The target is an ECF-subfamily RNA polymerase sigma-70 factor from Micromonosporaceae.

Target sequence: MSPPVRDRDRGTLEPVPATGASATGASAVAGFDEFYAANFDSLTLQLCAYTGDLAFAQDLVQDAFCRALPRWQTISMYDNPTAWVRRVAWNLAKNRFRQVRRAFAAAARMRPATVDAPTADRVDLVRALAKVPARARRVFILYHIADLSIADIAVQEQAAENTVKSWLRRARLVLAEELAEKWTEDDGAGSR

Starting nanobody, numbered sequentially along the chain: EVQLVESGGRLVRTGGSLRLSCAASGFTFSKWDFGWFRQAPGKEREVVAAIMPGGFMAWHADFVKGRFTISRDNAKNTVYLQMNSLKPEDTAVYYCAALYLSRGGDFTVYWGQGTQVTVSS

In silico complex, binder last:
């Protein structure tokens, strides 16, 4: 007889109790900022390939690092602290996958909604991309739309990989700001 | 204007293969989740397959498992459904759909017009 099925992952993470972690000593956070700075972009790259949404990928990775911070003293002693954060971020992405499946199941029974969001998002992204400096814009498109690796982009653009990463970060910041502003204007529908 | 245009539906024999395409325009293709749905005469619409942005996470309904494969090509703004080992029960109108799911769990769905697949005995 097979063992009982234990795979009950419903994609629901238990709420973390409100933290009582006040100022831990400087040594408790020592190295965390360097760990974050060294790994955030790479993990965001990996998650963005699964989500397709830069802002959401950043949120998943940020959430994973936020979960790492109170545990940093322990996690920093692991053989591979980056793998721990990646696993958490990946689990958050898999929860999104289950939400997508549920949303599509619900949608199968719906009449088509009035849909302004896909049109608005396309117009917003094109307009937001126009605000990104040309090199950073090209690098963003090559990475996120054309699916080139950082190494391939670096060769094609004749730039160091760290420079490509910097351009991606710059594009990300501009896009996040511009898309947030556009959604605010859409909330004021009819203002034009 | 946002459009999803399915193509490739036709008559095919049992055991045959067919590839459906869904061309997307008017929105940011790489940001959306996509799915294929089908509706047979007299039946409710049902999800056939879904694919997240990035293309690495895809799901297929049990009734098509091993026979159908969803994929996407972000460079061409196109979603595909490769359909193999077709059965008469696969006869339906097939719809492409785009899903935007926000962080808050709100979602919006945009539908294509459908393409007819007919599998003869």
């Amino acid at each position: 007889m097979s063992p009982p099925v234990r795979d009950r992952d419903r994609g629901t993470l238990e709420p973390v109790p409100a933290t009582g972690a006040s100022a831990t000593g400087a040594s408790a956070v020592a190295g965390f900022d360097e760990f974050y700075a060294a790994n955030f972009d790479s993990l965001t790259l990996q998650l963005c390939a699964y989500t397709g949404d830069l802002a959401f990928a950043q949120d998943l990775v940020q959430d994973a690092f936020c979960r790492a911070l109170p545990r940093w003293q322990t996690i920093s002693m692991y053989d591979n602290p980056t793998a721990w954060v990646r696993r958490v971020a990946w689990n958050l992405a898999k929860n999104r996958f289950r939400q997508v499946r549920r949303a599509f199941a619900a949608a199968a029974r719906m009449r088509p909604a009035t849909v302004d969001a896909p049109t608005a998002d396309r117009v917003d992204l094109v307009r937001a991309l126009a605000k990104v400096p040309a090199r950073a814009r090209r690098v963003f498109i090559l990475y996120h739309i054309a699916d080139l690796s950082i190494a391939d982009i670096a060769v094609q653009e004749q730039a160091a990989e760290n420079t490509v990463k910097s351009w991606l970060r710059r594009a990300r910041l501009v896009l996040a700001e511009e898309l947030a502003e556009k959604w605010t204007e859409d909330d004021g529908a009819g203002s034009r | 204007e946002v459009q999803l245009v399915e193509s490739g539906g036709r008559l095919v024999r049992t055991g045959g293969s067919l590839r459906l395409s869904c061309a997307a325009s008017g929105f940011t293709f790489s940001k959306w989740d996509f799915g294929w749905f089908r509706q047979a005469p007299g039946k409710e619409r049902e999800v056939v397959a879904a694919i997240m942005p990035g293309g690495f996470m895809a799901w297929h309904a049990d009734f098509v498992k091993g026979r159908f494969t969803i994929s996407r090509d972000n460079a061409k703004n196109t979603v595909y459904l490769q359909m193999n080992s077709l059965k008469p029960e696969d006869t339906a109108v097939y719809y492409c759909a785009a899903l935007y799911l926000s962080r808050g769990g709100d979602f919006t769905v945009y539908w294509g017009q459908g393409t007819q697949v007919t599998v003869s005995s």

All structures and binding outcomes here are computed rather than measured, so they may be mistaken.

## Candidate 1: Gly35

Q: The binder's Gly35, in CDR1, just grazes target Phe104. What happens on mutating glycine 35 to tryptophan?

A: The candidate scores far below the parent sequence, the best design so far, and is dropped. No reliable binding pose emerges, possibly because the bulky ring has no room beside Phe104.

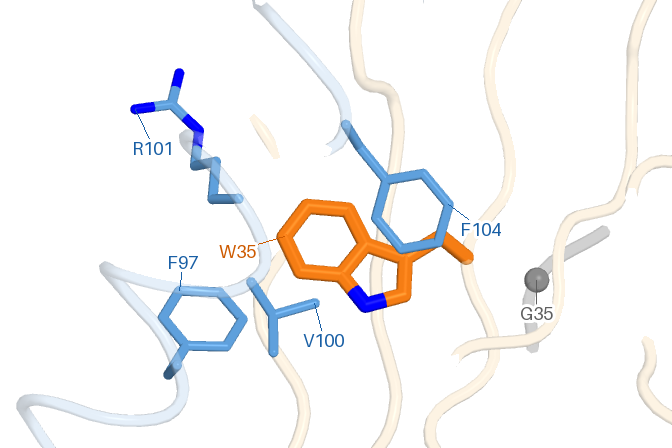
Glycine 35 to tryptophan, with the old side chain gray, the new one orange, and target Phe97, Val100, Arg101 and Phe104 blue. Each close-up shows one of several predicted models, with close polar atoms joined by dashes; the discussion ignores those that don't recur across predictions.

## Candidate 2: Phe27

Q: Does changing phenylalanine 27 to tyrosine matter, at a CDR1 position with no consistent target contact?

A: The result is about level, so the parent sequence stays. The pose shifts and binder Leu101 leaves target Val100, but the added hydroxyl appears to find no partner.

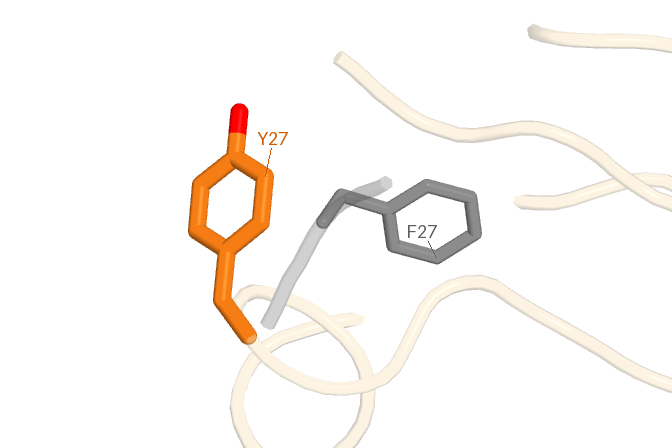
Phenylalanine 27 to tyrosine, with no target residue close enough to draw.

## Candidate 3: Gly54

Q: In CDR2, Gly54 makes no lasting contact with the target. How does glycine 54 to serine fare?

A: The modelled interaction gets weaker, and glycine is retained. The pose is too uncertain for contacts to explain why, though the loop may need glycine's flexibility or small size.

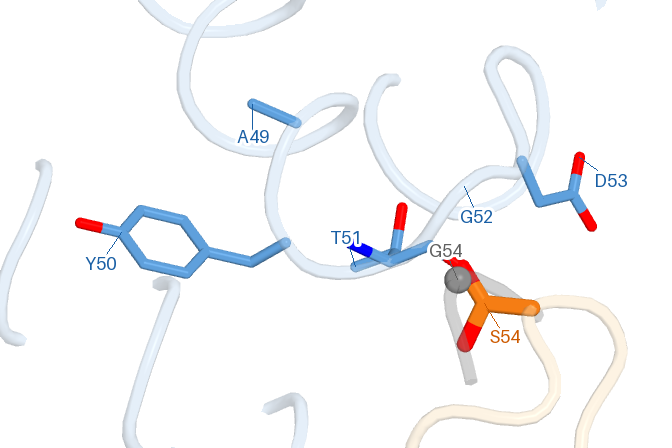
Glycine 54 to serine, with target Ala49 through Asp53.

## Candidate 4: Asp33

Q: Asp33 in CDR1 forms a salt bridge with target Arg96 and rests against Val100. What does aspartate 33 to asparagine do?

A: It scores above the parent sequence and replaces it. In a shifted pose, Asn33 gives up the salt bridge and lies against target Val100 and Phe104, while binder Leu99 loses Val100. A neutral amide may sit more comfortably than a charge beside these hydrophobic residues.

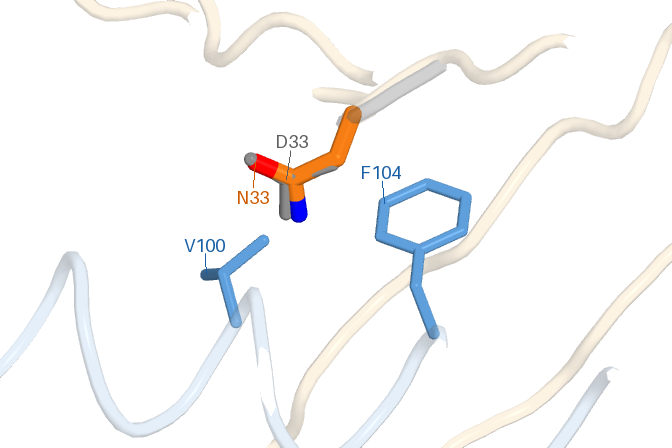
Aspartate 33 to asparagine, with target Val100 and Phe104.

## Candidate 5: Ala50

Q: The methyl group of CDR2's Ala50 meets target Phe104. What if we change alanine 50 to leucine?

A: The modelled interaction gets much weaker, so alanine stays. Leucine reaches target Arg101 as well as Phe104, but binder Val47, Met52 and Met57 lose their respective contacts with target Phe104, Val100 and Thr51. The extra bulk probably wedges the surfaces apart.

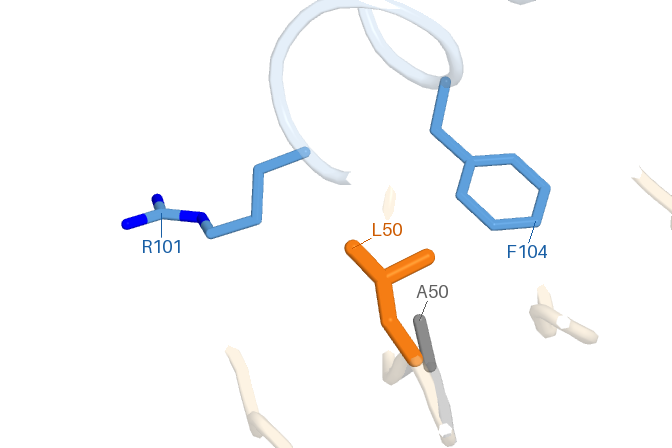
Alanine 50 to leucine, with target Arg101 and Phe104.

## Candidate 6: Leu99

Q: Leu99 in CDR3 leans on Ala103 and Phe104 of a target helix. What follows from leucine 99 to phenylalanine?

A: This candidate lands far below the parent sequence and is discarded. It has no dependable pose. Both residues are hydrophobic, but a rigid ring may not fit where branched leucine does.

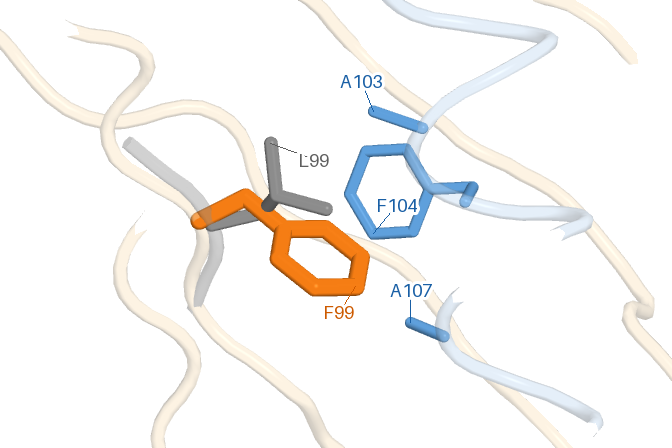
Leucine 99 to phenylalanine, overlaid on the earlier pose with target Ala103, Phe104 and Ala107.

## Candidate 7: Ser102

Q: CDR3's Ser102 only brushes target Arg96. Does serine 102 to glutamine make a difference?

A: Hardly any, and the parent sequence stands. The pose moves, and binder Arg45 gains a hydrogen bond to the backbone of target Met110. Glutamine itself holds no steady contact, suggesting a peripheral position.

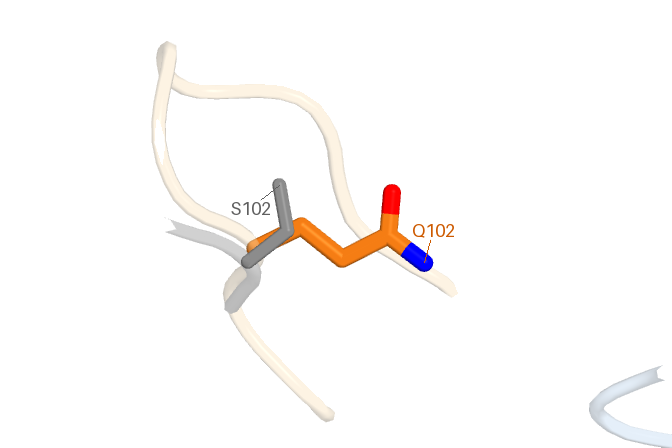
Serine 102 to glutamine, with no target residue in drawing range.

## Candidate 8: Leu101

Q: Leu101 in CDR3 lies across target Arg96, Gln99 and Val100, and its backbone hydrogen-bonds to Arg96. What about leucine 101 to glutamine?

A: A much weaker modelled interaction rules it out. Glutamine still touches and hydrogen-bonds to Arg96 but loses Gln99 and Val100, and some CDR2 contacts slip too. A polar tip seems a poor substitute for leucine's hydrophobic cover of the helix.

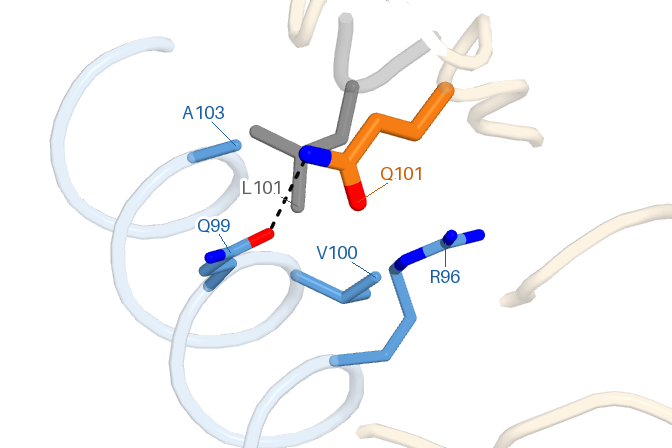
Leucine 101 to glutamine, with target Arg96, Gln99, Val100 and Ala103.

## Candidate 9: Leu99

Q: Back at the binder residue facing target Ala103 and Phe104, how does leucine 99 to tyrosine compare?

A: It scores far below the parent sequence, so leucine remains. As with phenylalanine, no trustworthy pose appears, which points to the shared aromatic ring as the likely problem.

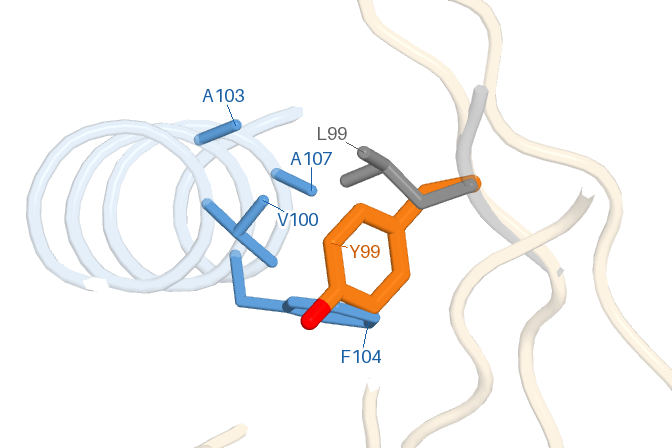
Leucine 99 to tyrosine, overlaid on the earlier pose with target Val100, Ala103, Phe104 and Ala107.

## Candidate 10: Gly35

Q: What does glycine 35 to isoleucine do where the binder skims target Phe104?

A: The modelled interaction weakens sharply, and the mutation is set aside. The pose is unresolved, as it is with tryptophan, so even a medium-sized side chain may crowd this spot.

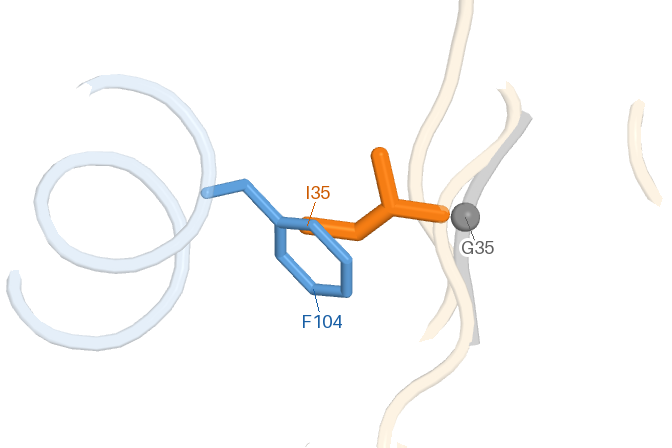
Glycine 35 to isoleucine, overlaid on the earlier pose with target Phe104.

## Candidate 11: Phe34

Q: Next door in CDR1, Phe34 makes only glancing contact with target Phe104. What comes of phenylalanine 34 to methionine?

A: The modelled interaction gets stronger, making this the parent sequence. Methionine also just grazes Phe104, and the shifted pose separates binder Met57 from target Tyr50. These contacts do not explain the gain, though a flexible side chain might help CDR1 settle.

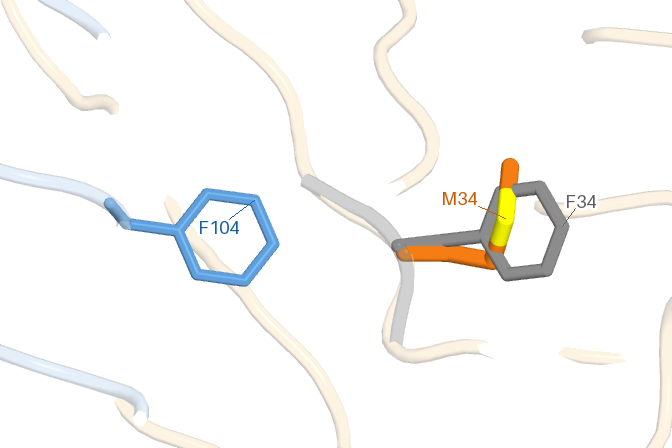
Phenylalanine 34 to methionine, with target Phe104.

## Candidate 12: Gly54

Q: Binder Gly54 now lightly touches target Thr51, Gly52 and Asp53, where a helix gives way to a loop. How does glycine 54 to serine do in this setting?

A: It scores below the parent sequence and is not kept. Serine hydrogen-bonds to the Thr51 backbone and presses on Gly52, while binder Met57 regains target Tyr50. Fitting a side chain here may cost more than those contacts repay.

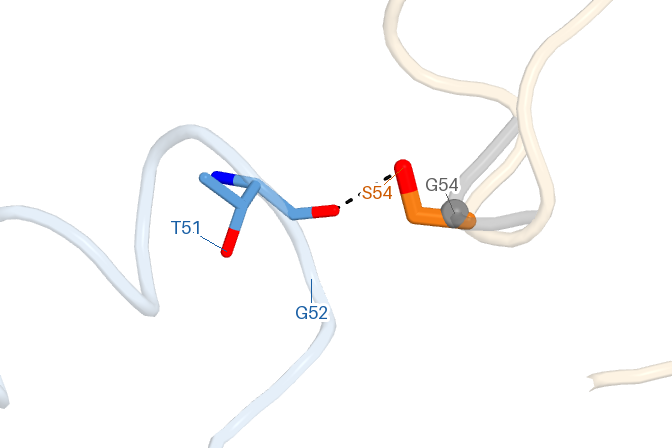
Glycine 54 to serine, with target Thr51 and Gly52.

## Candidate 13: Gly54

Q: With the same light contact to target Thr51 through Asp53, what is the effect of glycine 54 to leucine?

A: The candidate falls far below the parent sequence, which stays. Leucine meets target Ala49 and Gly52, but binder Phe56 loses target Thr51 and Gly52, and binder Met52 loses the target's own Phe56. The larger side chain probably displaces its CDR2 neighbours.

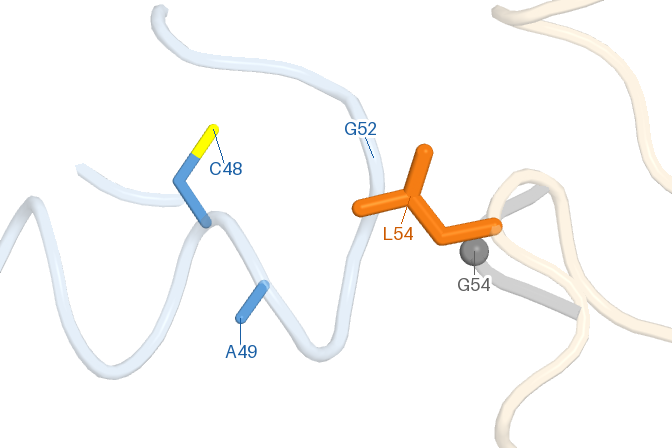
Glycine 54 to leucine, with target Cys48, Ala49 and Gly52.

## Candidate 14: Asp106

Q: Asp106 in CDR3 has no regular partner on the target. What happens with aspartate 106 to serine?

A: Scoring above the parent sequence, this candidate takes its place. Serine has no regular partner either, but the pose adjusts and binder Met57 returns to target Tyr50. Removing a negative charge might ease repulsion from acidic target residues, although no direct contact shows this.

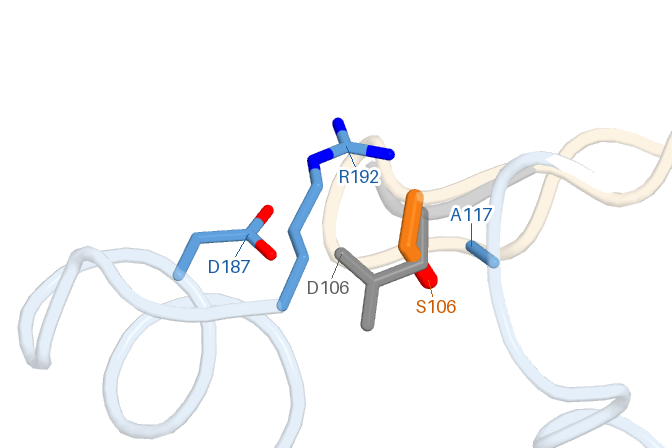
Aspartate 106 to serine, with target Ala117, Asp187 and Arg192.

## Candidate 15: Gly104

Q: Nearby in CDR3, Gly104 also lacks a steady target contact. Does glycine 104 to serine change anything?

A: The modelled interaction is essentially unchanged, and glycine stays. Serine does not engage the target either, which probably explains the tolerance.

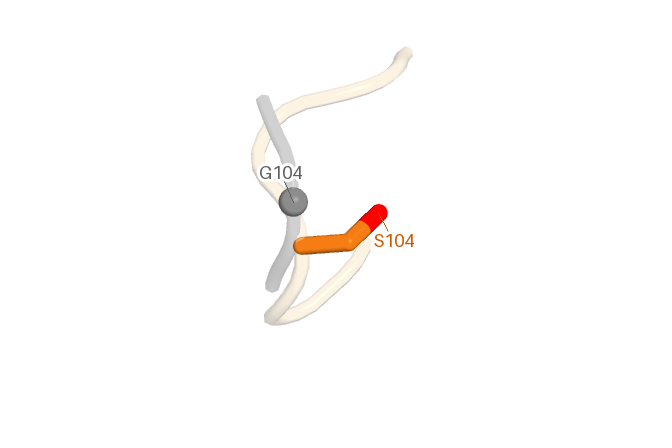
Glycine 104 to serine, with no target residue near enough to show.

## Candidate 16: Gly54

Q: With Ser106 in place, binder Gly54 still skims target Thr51 through Asp53. How does glycine 54 to leucine fare now?

A: The modelled interaction gets far weaker, and the parent sequence is kept. Leucine contacts target Cys48 and Gly52, and binder Pro53 also reaches Gly52. However, binder Met52 loses target Phe56 and Val100, and binder Phe56 loses target Thr51, again suggesting crowding.

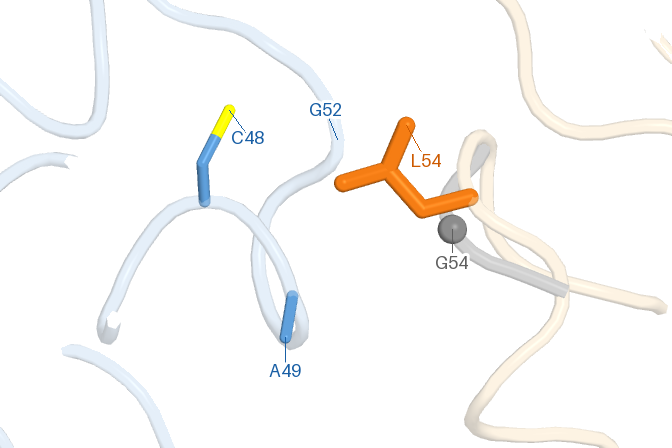
Glycine 54 to leucine, with target Cys48, Ala49 and Gly52.

## What the target wants

The best design scores far above the start and has a confidently predicted interface. It carries aspartate 33 to asparagine, phenylalanine 34 to methionine and aspartate 106 to serine.

Final sequence: EVQLVESGGRLVRTGGSLRLSCAASGFTFSKWNMGWFRQAPGKEREVVAAIMPGGFMAWHADFVKGRFTISRDNAKNTVYLQMNSLKPEDTAVYYCAALYLSRGGSFTVYWGQGTQVTVSS

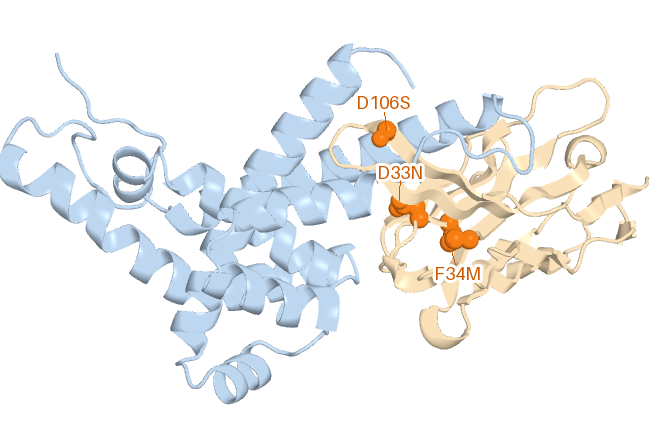
The final complex, with the target pale blue, the binder pale orange and the mutated side chains as orange spheres.

The predictions favor a largely hydrophobic binder face against the target helix from Arg96 to Ala108. Binder Asn33, Phe37, Val47, Ala50, Trp59 and Leu99 surround target Phe104. Binder Leu101 covers target Arg96, Gln99 and Val100, while binder Phe107 and Trp111 meet target Ala107, and framework Arg45 hydrogen-bonds to the nearby target backbone. In CDR2, Met52, Phe56 and Met57 extend the interface from target Phe97 to the patch around Tyr50.

Among the binder residues compared, the predictions favor leucine at 99 and 101, neutral asparagine at 33, methionine at 34 and serine at 106. They also favor staying small, with glycine at 35 and 54 and alanine at 50. They argue against added bulk at those small positions, aromatic rings at 99 and polar glutamine at 101. On this target, a new contact is not expected to help if making room for it disrupts the surrounding fit.